User: How can a small protein grip a surface where exposed hydrophobic side chains lie among charges and backbone groups that water already satisfies? My target is an SGNH hydrolase from Leptospira, and my binder has 72 residues.

Target: MVRYFFAFSLLFLFTSCSVLIKKTYTDYSSSDFECWSGAGYRSSEKFEQYYSLWKTMRGIYREENQRIKTANVVFVGNSLIQLFPIDLMAREFPGAVNRGIGGDITELLLQRIEEDVLSLNPKAIVLEIGGNDLIQGKCLNVIETNFGKILERIYQANPNLKVVILGIPPVRTQSINNVSPALNLTWISIAQGYKNVVFLDNWQWLREKDRPALRQEFWLEKDKIHLNENAYKIWVQKLKPILTPYLQ

Starting binder: MKKVRTLRKGEKVKLSEIDIDDEVKVKYYGLHYELRKLEDGKVVIRSLEAPSPRVYPPSLSNVIIEVEEDIE

Predicted starting complex, target first:
Amino acid sequence: MVRYFFAFSLLFLFTSCSVLIKKTYTDYSSSDFECWSGAGYRSSEKFEQYYSLWKTMRGIYREENQRIKTANVVFVGNSLIQLFPIDLMAREFPGAVNRGIGGDITELLLQRIEEDVLSLNPKAIVLEIGGNDLIQGKCLNVIETNFGKILERIYQANPNLKVVILGIPPVRTQSINNVSPALNLTWISIAQGYKNVVFLDNWQWLREKDRPALRQEFWLEKDKIHLNENAYKIWVQKLKPILTPYLQ
Amino acid sequence: MKKVRTLRKGEKVKLSEIDIDDEVKVKYYGLHYELRKLEDGKVVIRSLEAPSPRVYPPSLSNVIIEVEEDIE
């Protein structure tokens, strides 16, 4: 993979490589779509880069967990969790901790759920994951299997642990929107096997009234995946009644 | 005997209650879904917006969909 971050240094080095790379179709909307069933990301090079950053975040969380020892409420997932505005979370969910890692997928979250989350002995977990699996064009059955294993691990650690699953939201990238409601239905189905797991559907709150797309008031400027603070205020409104009994 | 059943706005369907001989059509969050039940009780979903048969392996059961829109 050619690195774009050398910026302006040499026009000649990377333009031919870009032009010659055959587009791998990860668009679920295409009739030619073939889902990815392999480990990690579809691009092994991008995965190696991401995995290095993932390990860095794991180290930061490990050190913080050793210091704080416990947290009653843990938010975990991908960049949507990681980017939860710090001041908003601290104000509205005092004592809650954030264990989101940008770019995370169900496969990797499964590998870290014990150390990064369960080791804090939480009473409640907020879980949002799966969007990056869709960006990678993963087969839905692979995503479903890993998600089921995450919930099973949480249950085995504490069958009374409250879990709030935040559904994959509508985004500005339409190929993701064409599939994420179906994946959210599988989250609902899996959650119904557990008495202390609830599913909250971002699509009910954030969707355009007449289209399967993210409502403009929730757009993050120039971003096709992430949400603005207006959307996180909706999360606060919906999460607060559920999480308040668990806060200190 | 196969039947095609189109759900209307306000109807609820529990996916476990879909007859194995039925094909159910529903509009869900603006997407056009076609639902079919397998022998093991799982529901296969297919949509116009993501039509490849490799997108939707059977995995659903015991989910209730409340229909928010008429198909037309």

Model: It must cover nonpolar patches while giving any buried polar groups new partners, here across both helices and loops. All structures and outcomes that follow are computed, and none is measured. Each mutant is compared with the parent, the best binder so far.

User: Does P51D+V55K weaken or strengthen the binder's grip?

Model: It greatly weakens the predicted grip. In the parent, loop residue P51 rests on target S29, and strand residue V55 on target Y28 and F33. The mutant has no reliable pose. Charge may be unwelcome beside those aromatics, but neither mutation is isolated.

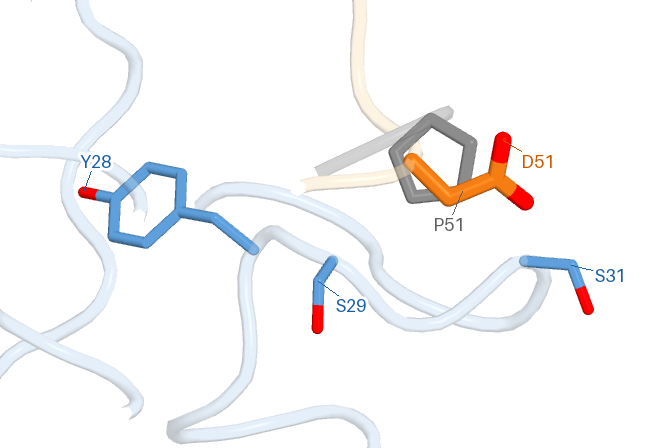
P51D near target Y28, S29 and S31, with the old side chain gray, the new orange and target residues blue. These views use one predicted model apiece and draw its polar contacts as dashes; some don't hold up in repeat predictions, and the text doesn't count them.

User: After E49D, does binding go down?

Model: Yes, predicted binding goes down. In its loop, E49 makes a backbone hydrogen bond with target S29 and lies against target N178. Aspartate, one carbon shorter, only grazes them, suggesting that reach matters. Binder E68 also loses its salt bridge to target R207.

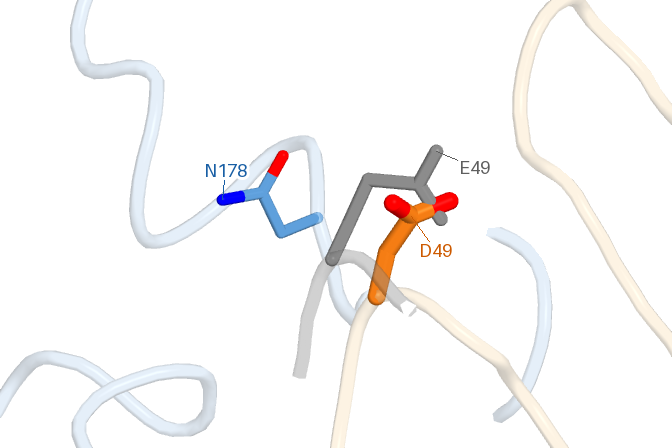
E49D beside target N178.

User: Should E49T+L60S go into affinity maturation?

Model: No; it is predicted to undermine binding badly. No dependable pose emerges. Threonine shortens position 49 again, while serine removes a loop leucine that covers target L185 and T186. Either could be responsible.

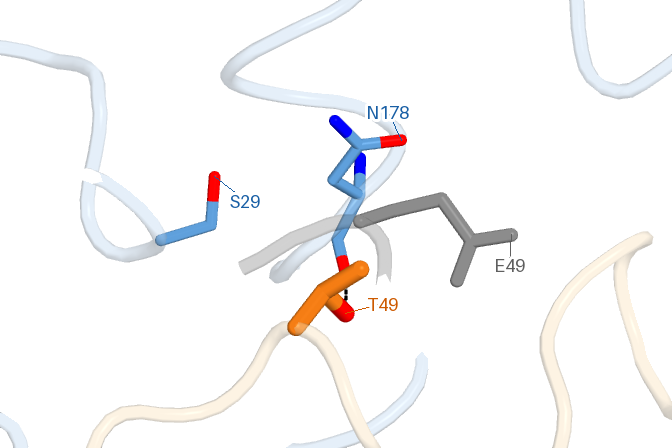
E49T near target S29 and N178.

User: What does S52A do to the grip?

Model: It strengthens the modelled grip, and this mutant becomes the parent. Loop residue S52 hydrogen-bonds to the backbone of target F33, whereas alanine makes no lasting contact, and binder P51 eases off target S29. These losses do not explain the gain.

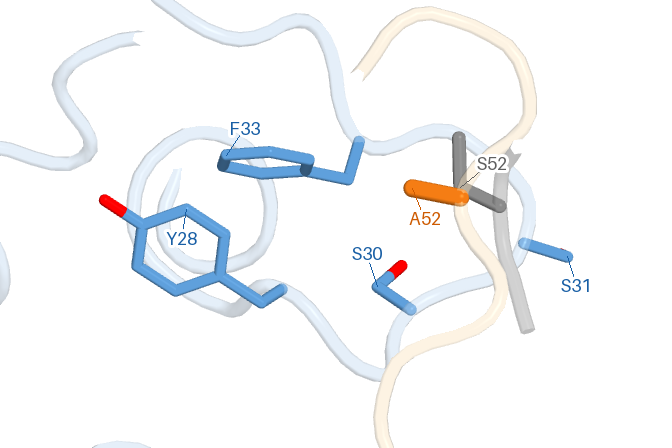
S52A among target Y28, S30, S31 and F33.

User: Does binding fall with P58M?

Model: Yes, predicted binding falls sharply. P58 has no persistent target contact, yet methionine leaves the pose uncertain. Proline restricts the backbone, so it may help by shaping this loop.

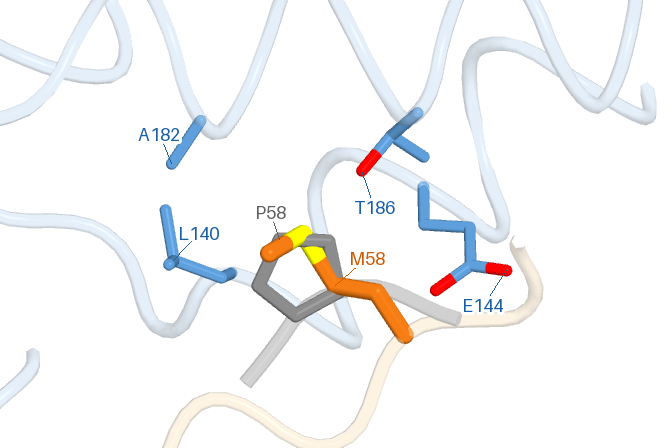
P58M near target L140, E144, A182 and T186.

User: Is P58L+S61Y worth including in maturation?

Model: No; it is expected to undermine binding. Neither original loop residue holds a steady contact. L58 now reaches target L140 and A182, and Y61 makes a backbone hydrogen bond with target S189. Those additions may not repay the loss of proline, though tyrosine could also carry a cost.

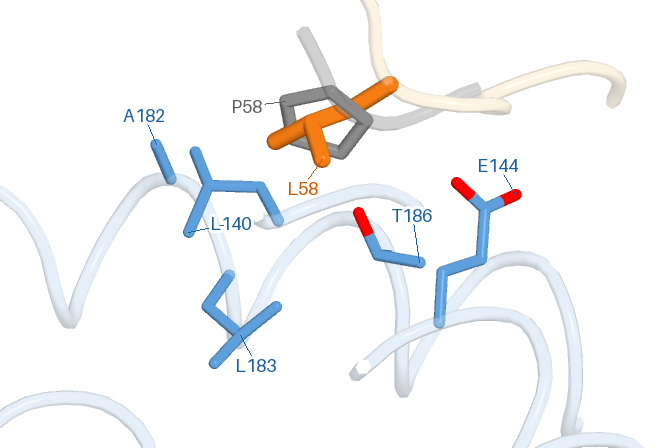
P58L with target L140, E144, A182, L183 and T186.

User: Does Y56F loosen or tighten the grip?

Model: Neither; the predicted grip is essentially unchanged, so the parent stays. Strand residue Y56 only brushes target L140. Without the hydroxyl, the ring settles on target L185 and T186, while binder L60 trades target L185 for I190. The rearrangement apparently breaks even.

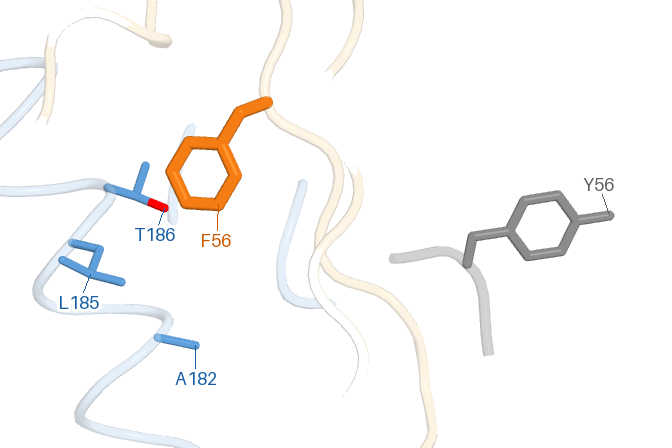
Y56F near target A182, L185 and T186, with the old binder overlaid on the new pose.

User: Does Y56N lower binding?

Model: Yes, computed binding drops steeply, with no trustworthy pose. Although the tyrosine hardly meets the target, small, polar asparagine cannot replace it. Nonpolar bulk here may support the binder's own structure.

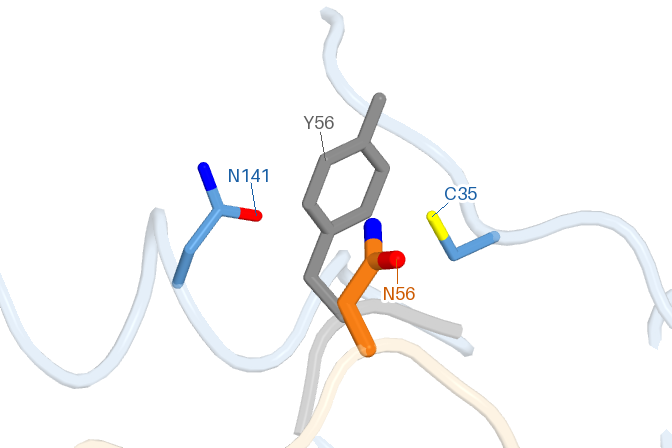
Y56N with target C35 and N141.

User: Should P51K+Y56F go forward?

Model: Yes; it is predicted to boost binding and becomes the parent. P51 only skims target Y28 and S29. K51 lies against target S29 and forms a backbone-to-backbone hydrogen bond with target Y28; unlike proline, lysine has a backbone NH to offer. F56 again covers target L185 and T186, and binder R54 gains a salt bridge to target E144 and a hydrogen bond to target T186. Since Y56F alone is neutral, P51K probably supplies the gain, perhaps with help from F56.

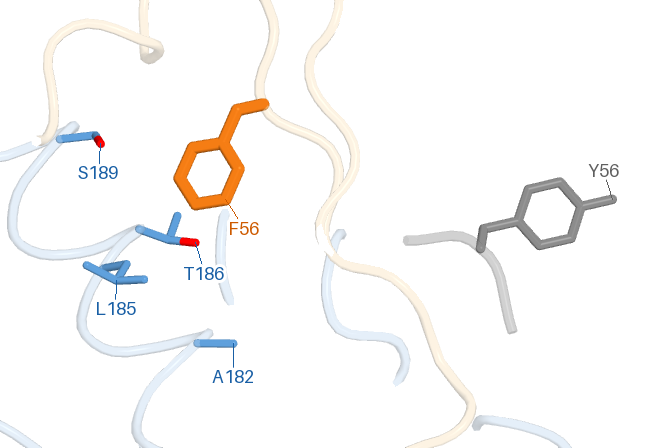
Y56F near target A182, L185, T186 and S189, with the old binder overlaid on the new pose.

User: Is the grip weaker or stronger with Y29D+R54P?

Model: Far weaker in the prediction, which finds no convincing pose. Loop residue Y29 nestles against target D201, W203, Q204 and R207, hydrogen-bonding to D201 and, through backbone, to R207. Aspartate removes the ring and could repel target D201. Proline removes R54's bonds to target E144 and T186 and may distort its strand. Their effects cannot be separated.

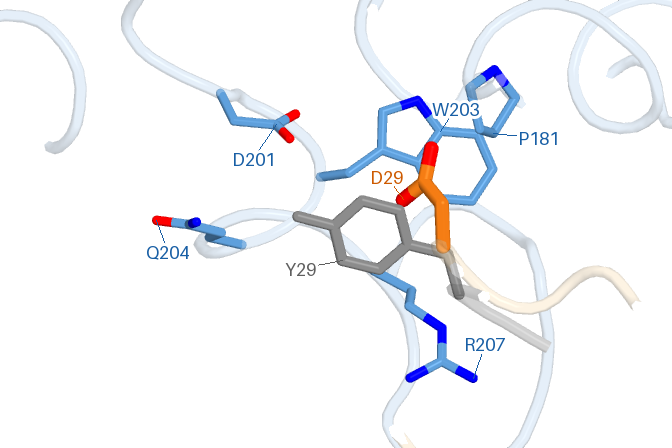
Y29D overlaid on the parent's pose, with target P181, D201, W203, Q204 and R207.

User: After A52E+R54M, does binding decline?

Model: No, predicted binding rises greatly instead, making this the parent. A52 has only glancing contacts, whereas E52 fits against target Y28, F33, C35, C139 and L140 and hydrogen-bonds to the backbone of L140. M54 gives up arginine's polar bonds, keeps target L140 and A182, and packs against target L183 and T186. Glutamate seems to offer reach with a polar tip, and methionine a flexible cover for a largely nonpolar patch. The credit belongs to the pair.

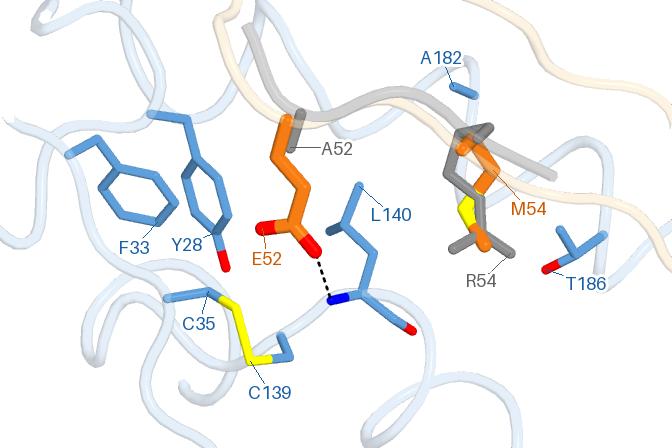
R54M and A52E among target Y28, F33, C35, C139, L140, A182 and T186.

User: Does F56V belong in maturation?

Model: It is optional; modelled binding seems unaffected, and the parent keeps F56. Valine retains target T186 but loses L185, while binder Y33 gains packing on target A182. A smaller hydrophobic side chain apparently suffices in this background.

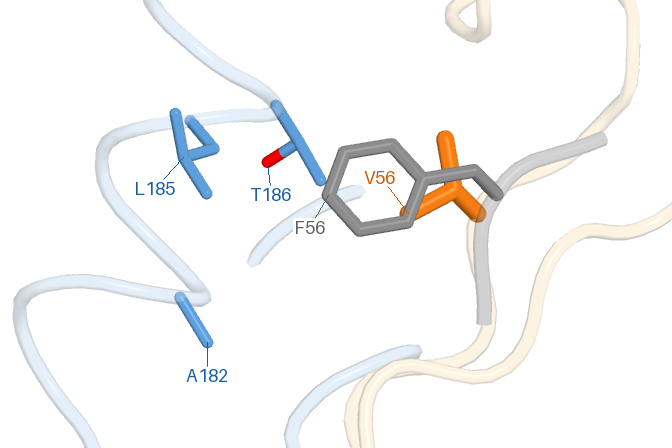
F56V beside target A182, L185 and T186.

User: How does E52I+S61F affect the grip?

Model: It weakens the predicted grip severely. Of glutamate's partners, isoleucine keeps only target F33, and it cannot make the side-chain hydrogen bond. S61 grazes target S189, while F61 finds no stable contact. The losses at 52 are a plausible cause, but S61F may contribute.

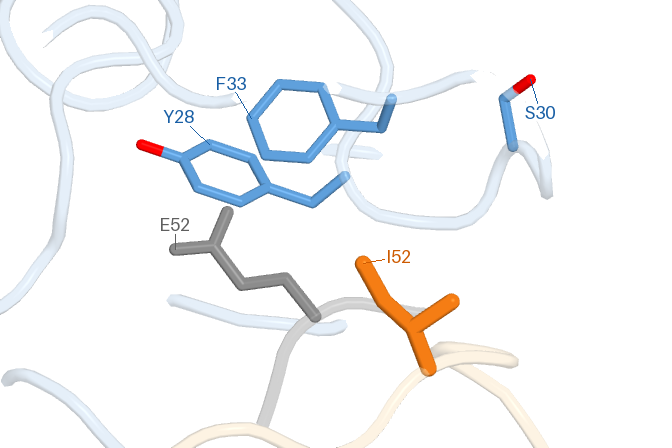
E52I near target Y28, S30 and F33, with the old binder overlaid on the new pose.

User: Does binding drop with E49R+F56L?

Model: Yes, expected binding drops heavily, and the pose becomes unreliable. In the parent, E49 makes backbone hydrogen bonds with target S29 and N178, and F56 covers target L185 and T186. Since valine is tolerated at 56, the charge reversal at 49 is the likelier cause, though leucine is untested alone.

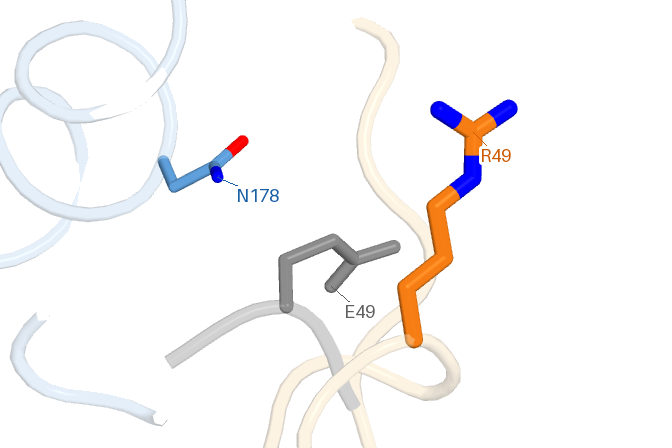
E49R beside target N178.

User: Should L31W+Y33W enter maturation?

Model: No; it is predicted to damage binding severely, leaving no credible pose. These residues share a strand: L31 fits against target N178, P181 and P212, and Y33 hydrogen-bonds to the backbone of target A182. Tryptophans may crowd this stretch, and Y33W removes the hydroxyl, but neither is isolated.

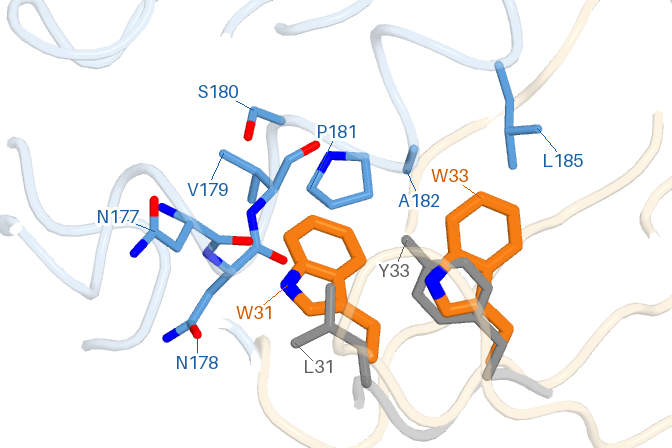
L31W and Y33W overlaid on the parent's pose, with target N177, N178, V179, S180, P181, A182 and L185.

User: Which design is best overall, and what does this target want?

Model: The best carries P51K+S52E+R54M+Y56F. Its predicted binding is far better than the starting binder's, and its interface is modelled confidently.

Final binder: MKKVRTLRKGEKVKLSEIDIDDEVKVKYYGLHYELRKLEDGKVVIRSLEAKEPMVFPPSLSNVIIEVEEDIE

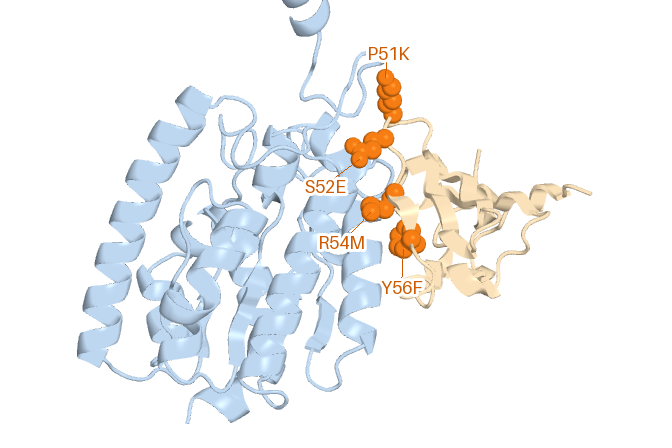
The final complex, with the target pale blue, the binder pale orange and side chains that differ from the start as orange spheres.

Model: The predictions favor nonpolar cover along the target's helical face, from binder L31, M54, L60 and either phenylalanine or valine at 56. Binder Y28, V63 and I65 extend that cover and E69 pairs with target R207, though these four are untested. Against the target's loops, the predictions favor glutamate at binder 49, lysine at 51 for its likely backbone bond, and glutamate at 52 alongside M54. They also support keeping the hydrogen-bonding binder tyrosines Y29 and Y33, and P58 as a probable brace.

They disfavor shortening E49, putting asparagine at 56 and replacing P58. With less certainty, because the mutations come in pairs, they also disfavor acids at 29 or 51, tryptophans at 31 and 33, arginine at 49, isoleucine at 52, proline at 54, lysine at 55, serine at 60 and aromatics at 61.